The target was a CMD domain protein from Rhodobacterales, or possibly one domain of it. Its binding site was a broad, mostly helical surface, with hydrophobic side chains interspersed among charged ones.

Target sequence: MSFSNDAINAALGIADGSALDRLRALRPEFVAGAEACRAAVLTPDEDLGLSPELRAALGRRVANGGGNARLVEGYPLPTDPELALLAAGDMPDDPALAALARHSDMIANSAAKAGPQDLATLQDAGFTVPQIIALSELLAYTCYQIRVAHGLNLLKEPRP

The first template was this 89-residue minibinder: MDFKKLFKKFLEEDNEYVNKLKEVQSGLLEFHESAVENLDEGDYDKIVKTIKEEFGLKDEDDIEYVADVLYYGMVKEFLEIVARLIVPN

All structures and outcomes here came from computational prediction, with nothing measured in an assay. Each design was compared with the template, meaning the best design up to that point.

Leu39→Ile with Pro88→Asn left predicted affinity about where it was. Binder Leu39 had rested on target Phe30, whereas isoleucine only grazed target Arg27. Asn88 lost the proline's contact with target Pro116. Neither contact seemed essential, and the template stayed.

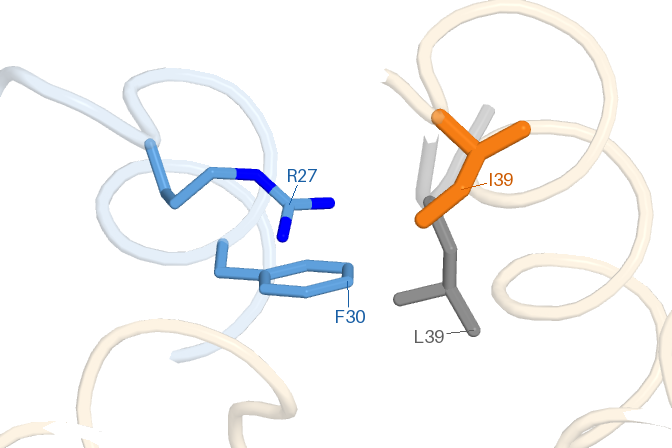
Leu39→Ile near target Arg27 and Phe30, with the old side chain gray, the new one orange and target residues blue. Here and below, any dashes link polar atoms that lie close in one sampled model; the text goes by what most predictions agree on, which may be fewer bonds.

Val69→Ile and Leu70→Phe together ranked level with the template and were not kept. In the binder's fifth helix, Ile69 still met target Arg147 and Val148 but lost Tyr144, while Phe70 kept target Leu23 and reached Arg24. Both positions apparently had room for a larger hydrophobic side chain without profiting from it.

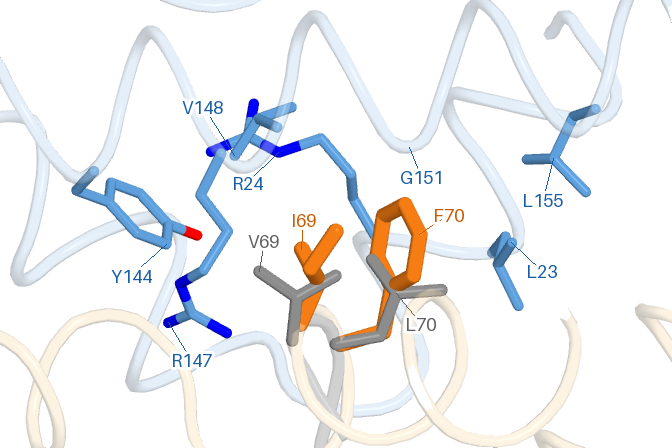
Val69→Ile and Leu70→Phe among target Leu23, Arg24, Tyr144, Arg147 and Val148.

Phe55→Asn plus Leu57→Phe made no real difference to predicted binding. Binder Phe55 had covered target Ala19, Leu20, Leu23 and Leu155, and the small, polar asparagine only brushed Leu155. In the adjoining loop, Phe57 kept target Arg159 but lost Leu155. A new salt bridge from binder Asp68 to target Arg147 may have offset the lost packing. The template was unchanged.

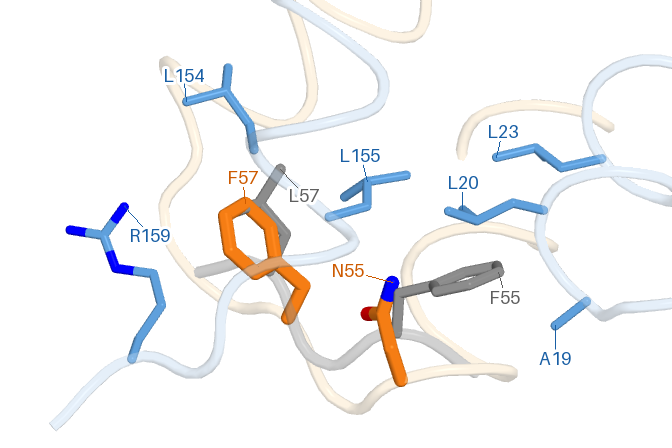
Phe55→Asn and Leu57→Phe beside target Ala19, Leu20, Leu23, Leu155 and Arg159.

With Leu39→Arg and Ile51→Val, the ranking again held steady, and so did the template. Binder Arg39 found no lasting partner, further suggesting that the leucine's contact with target Phe30 was dispensable. Val51, though smaller, settled against target Leu23 and Leu155, which the isoleucine had hardly reached.

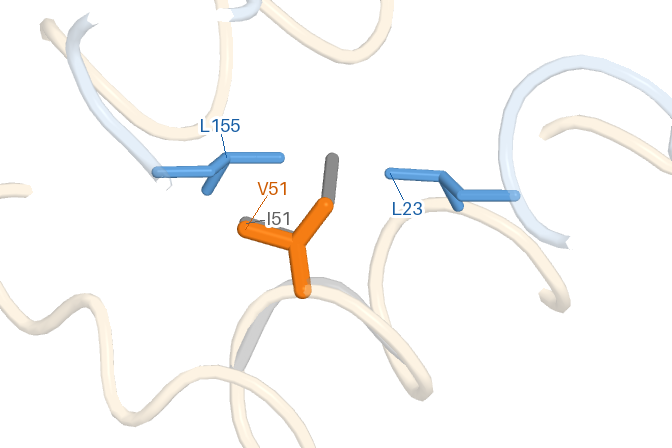
Ile51→Val next to target Leu23 and Leu155.

Val24→Tyr with Met74→Leu gave a predicted gain. Binder Val24 had made no consistent contact, but the longer tyrosine reached target Val129, Pro130 and Ile133. Leu74, in the sixth helix, kept the methionine's contacts with target Cys37, Ala140, Tyr141 and Tyr144 and added Ala34. Binder Ser26 also gained a hydrogen bond to target Glu137. Fuller hydrophobic packing plausibly helped, though the credit could not be divided between the edits. Both went into the new template.

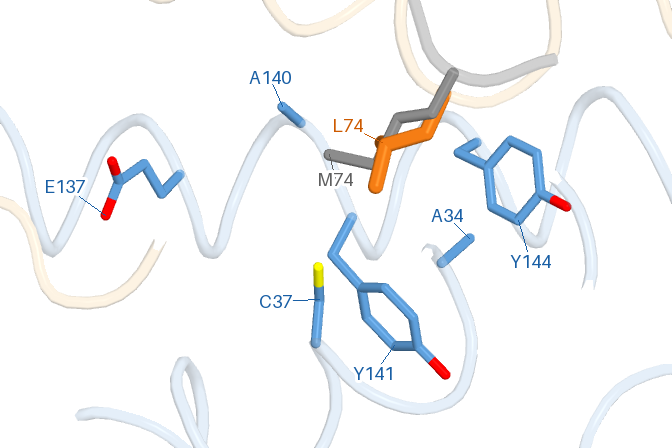
Met74→Leu among target Ala34, Cys37, Ala140, Tyr141 and Tyr144.

Tyr65→Thr and Ile86→Asp produced a far poorer predicted binder and were dropped. The binder's Tyr65 ring had lain across target Arg147, His150 and Gly151, and the short threonine lost all of that. A glycine in a helix leaves a shallow hollow that suits a flat ring. Asp86, meanwhile, traded hydrophobic contact with target Ile133 for a place beside Pro116, so either edit could have been costly.

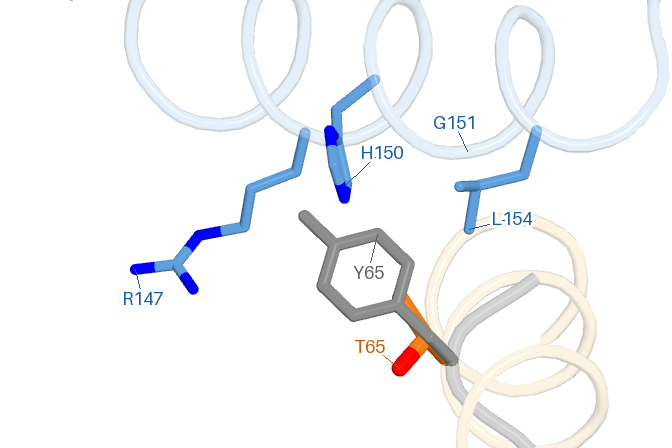
Tyr65→Thr facing target Arg147, His150 and Gly151.

Predicted affinity fell with Leu21→Val and Val75→Leu, which were also discarded. Binder Val21 sat more firmly on target Ile133 than the leucine had, and position 75 touched target Phe30 either way, so the local contacts did not explain the fall. The cause may have been indirect, since binder Tyr24 came away from target Val129 and Ile133.

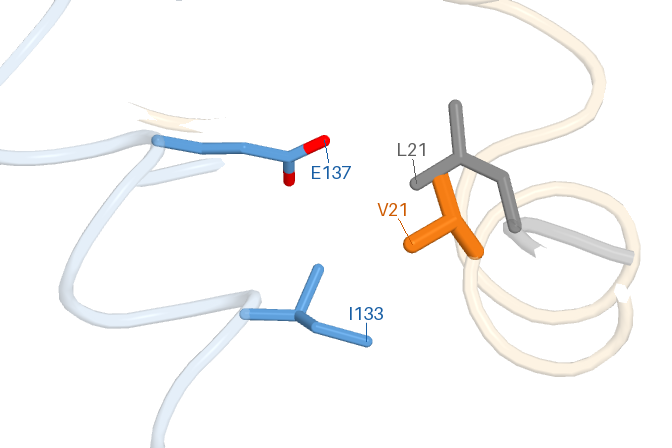
Leu21→Val near target Ile133 and Glu137.

The design carrying Arg84→Asp and Leu85→Tyr ranked lower than the template, which stayed. Binder Arg84 had lain against target Ala112 and Ala114, while the shorter, oppositely charged aspartate only skimmed that region. Tyr85 exchanged the leucine's contact with target Asp118 for Ala114, Leu119 and Ile132, and hydrogen-bonded to His103. Those additions may have failed to make up for the arginine, or the bulky ring may itself have fitted poorly.

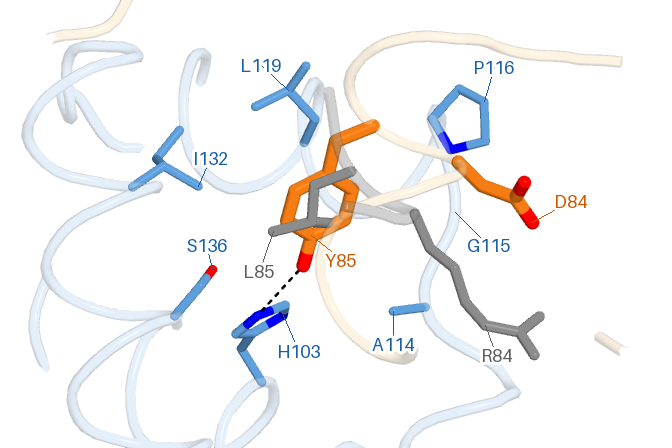
Arg84→Asp and Leu85→Tyr with target His103, Ala114, Gly115, Pro116, Leu119 and Ile132.

Lys76→Leu with Ile81→Ala was predicted to bind more weakly and was not adopted. Binder Ile81 had filled a largely hydrophobic pocket of target Ile107, Ala111, Ser136, Leu139, Ala140 and Cys143. Alanine reached only Ile107 and Ala140, probably leaving a gap. Leu76 also lost the lysine's contact with target Arg147, although that pairing of like charges made the underfilled pocket the likelier cause.

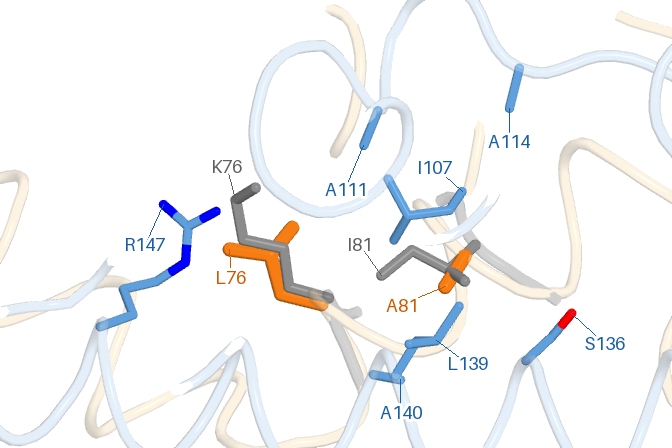
Lys76→Leu and Ile81→Ala with target Ile107, Ala111, Ser136, Leu139, Ala140 and Arg147.

Glu77→Ile and Leu85→Gln brought a predicted loss, leaving the template in place. Binder Glu77 had packed along target Ala140, Cys143 and Tyr144 while forming a salt bridge with Arg147. Isoleucine preserved the packing but could not pair with the charge, and a new bridge from binder Glu80 to that arginine did not rescue the design. Gln85 put a polar group against target Ala114, Gly115 and Leu119, another possible cost.

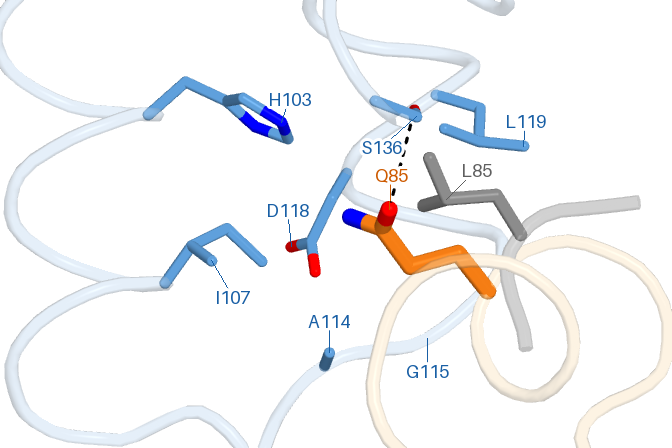
Leu85→Gln near target Ala114, Gly115, Asp118 and Leu119.

After Glu41→Asp and Gly73→Glu, predicted affinity fell sharply, and neither edit was kept. Binder position 41 lost only a glancing contact with target Arg27. Gly73, in the loop before the binder's sixth helix, had hydrogen-bonded through its backbone to target Arg147. Glutamate replaced that bond with a salt bridge and touched target Tyr144, while neighboring binder Leu74 lost target Ala140. Glycine allows backbone angles that other residues resist, so the loop may have been strained despite the attractive charge pair.

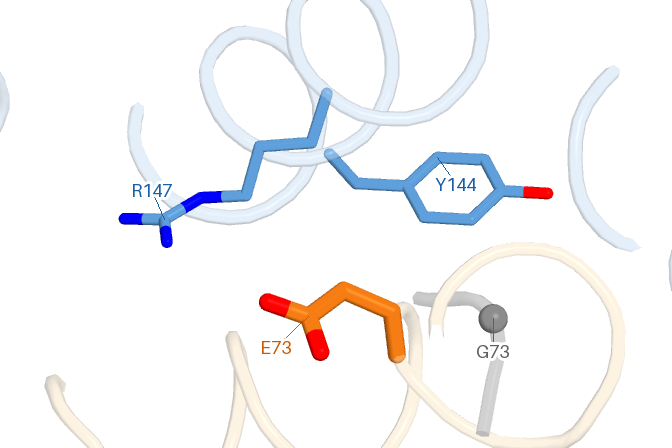
Gly73→Glu beside target Tyr144 and Arg147.

Asp62→Asn with Glu77→Asn ranked lower and was set aside. Binder position 62 touched target Leu154 as before. Asn77 hydrogen-bonded to target Arg147 and stayed against Tyr144, but lost the salt bridge and its reach to Ala140 and Cys143. A short, neutral amide seemed a weak substitute for glutamate, though the edit at 62 could have contributed.

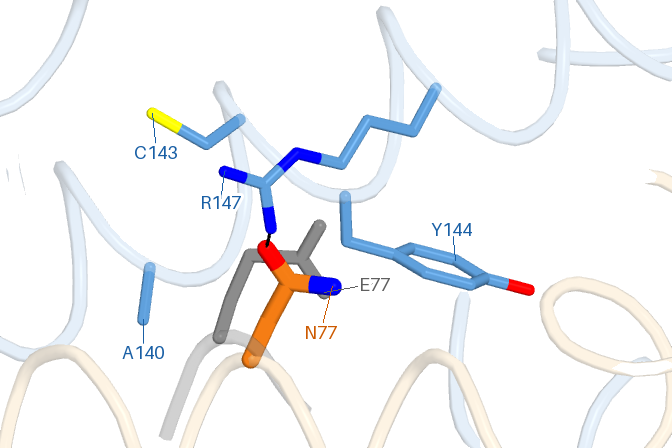
Glu77→Asn facing target Ala140, Cys143, Tyr144 and Arg147.

Leu28→Val with Phe78→Tyr was predicted to bind more tightly and became the template. Both positions actually touched less of the target. Val28 kept target Cys37 and Glu137 but lost Ala40, and Tyr78 only grazed target Ala140, where phenylalanine had pressed against both Glu137 and Ala140. The benefit may have come from a shift in the binder's second helix: Tyr17 gained contact with target Leu119 and a hydrogen bond to Gln123, and Glu16 met target Val129, even as binder Tyr24 left Val129 and Ile133.

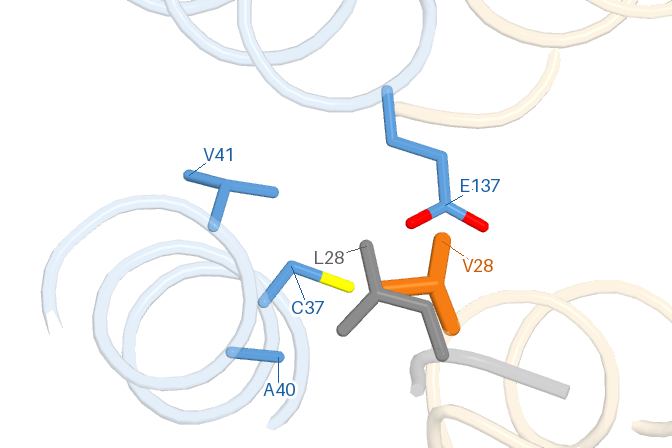
Leu28→Val with target Cys37, Ala40, Val41 and Glu137.

Val28→Asn plus Glu77→Ala led to a large predicted loss and was not carried forward. Binder Asn28 hydrogen-bonded to target Glu137 but gave up Cys37. Ala77 retained only target Ala140, losing Cys143, Tyr144 and the salt bridge to Arg147. As with isoleucine and asparagine at 77, removing the charge accompanied a lower rank, and here most of the packing went too.

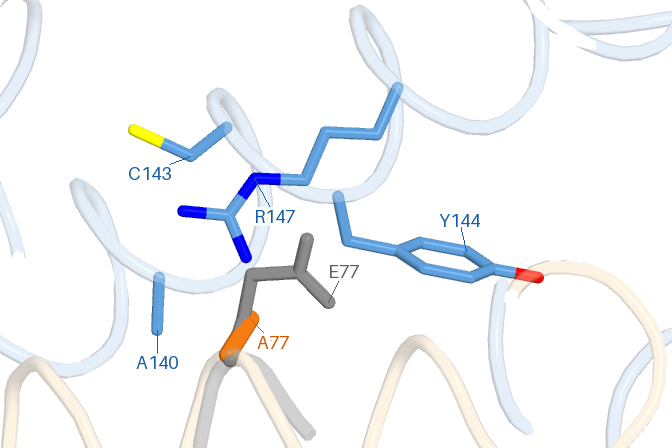
Glu77→Ala opposite target Ala140, Cys143, Tyr144 and Arg147.

Tyr65→His and Leu70→Ile ranked far lower than the template. Binder His65 hydrogen-bonded to the backbone of target Arg147 but no longer covered His150 or Gly151. Ile70 kept target Leu23 and added Arg24, as phenylalanine had done without apparent harm. That pointed to the lost tyrosine as the likelier cause, consistent with the threonine design.

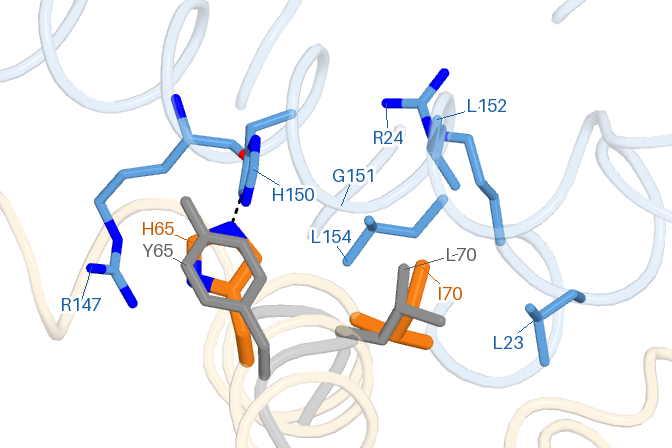
Tyr65→His and Leu70→Ile with target Leu23, Arg24, Arg147, His150 and Gly151.

The best design overall carried Val24→Tyr, Leu28→Val, Met74→Leu and Phe78→Tyr. It ranked far higher than the starting binder, and its interface was predicted with confidence.

Final sequence: MDFKKLFKKFLEEDNEYVNKLKEYQSGVLEFHESAVENLDEGDYDKIVKTIKEEFGLKDEDDIEYVADVLYYGLVKEYLEIVARLIVPN

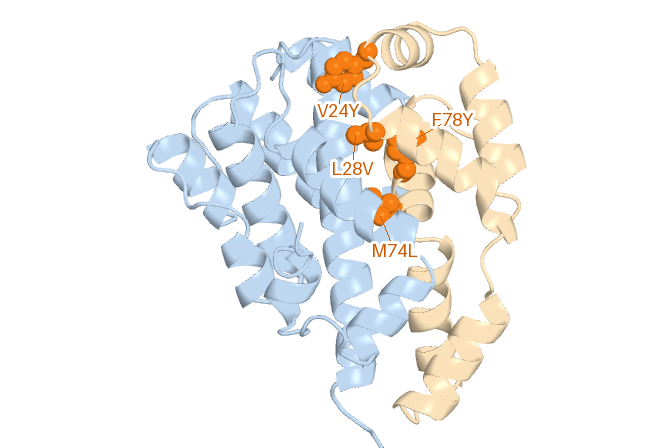
The final complex, with the target pale blue, the binder pale orange and side chains that differ from the start as orange spheres.

Since every edit came paired, preferences at single positions remained inferences. The predictions most clearly favored a binder built around target Arg147: a broad aromatic ring at binder position 65 extending over target His150 and Gly151, glycine at 73 for the backbone hydrogen bond, and glutamate at 77 for both packing and charge. They also favored a substantial hydrophobic side chain at 81 in the pocket by target Ile107 and Leu139, with Arg84 and Leu85 retained nearby. Leu74 and Val28 against target Cys37, along with Tyr24 and Tyr78, belonged to the improved pairs, and binder Tyr17 covered the patch around target Leu119 and Val129.

Binder positions 39, 51, 55, 57, 69 and 88 looked tolerant of the substitutions tried. The predictions argued against shrinking 65 or 81, neutralizing 77 or adding a side chain at 73. A new hydrogen bond or salt bridge repeatedly failed to rescue designs that gave up existing packing or backbone contacts.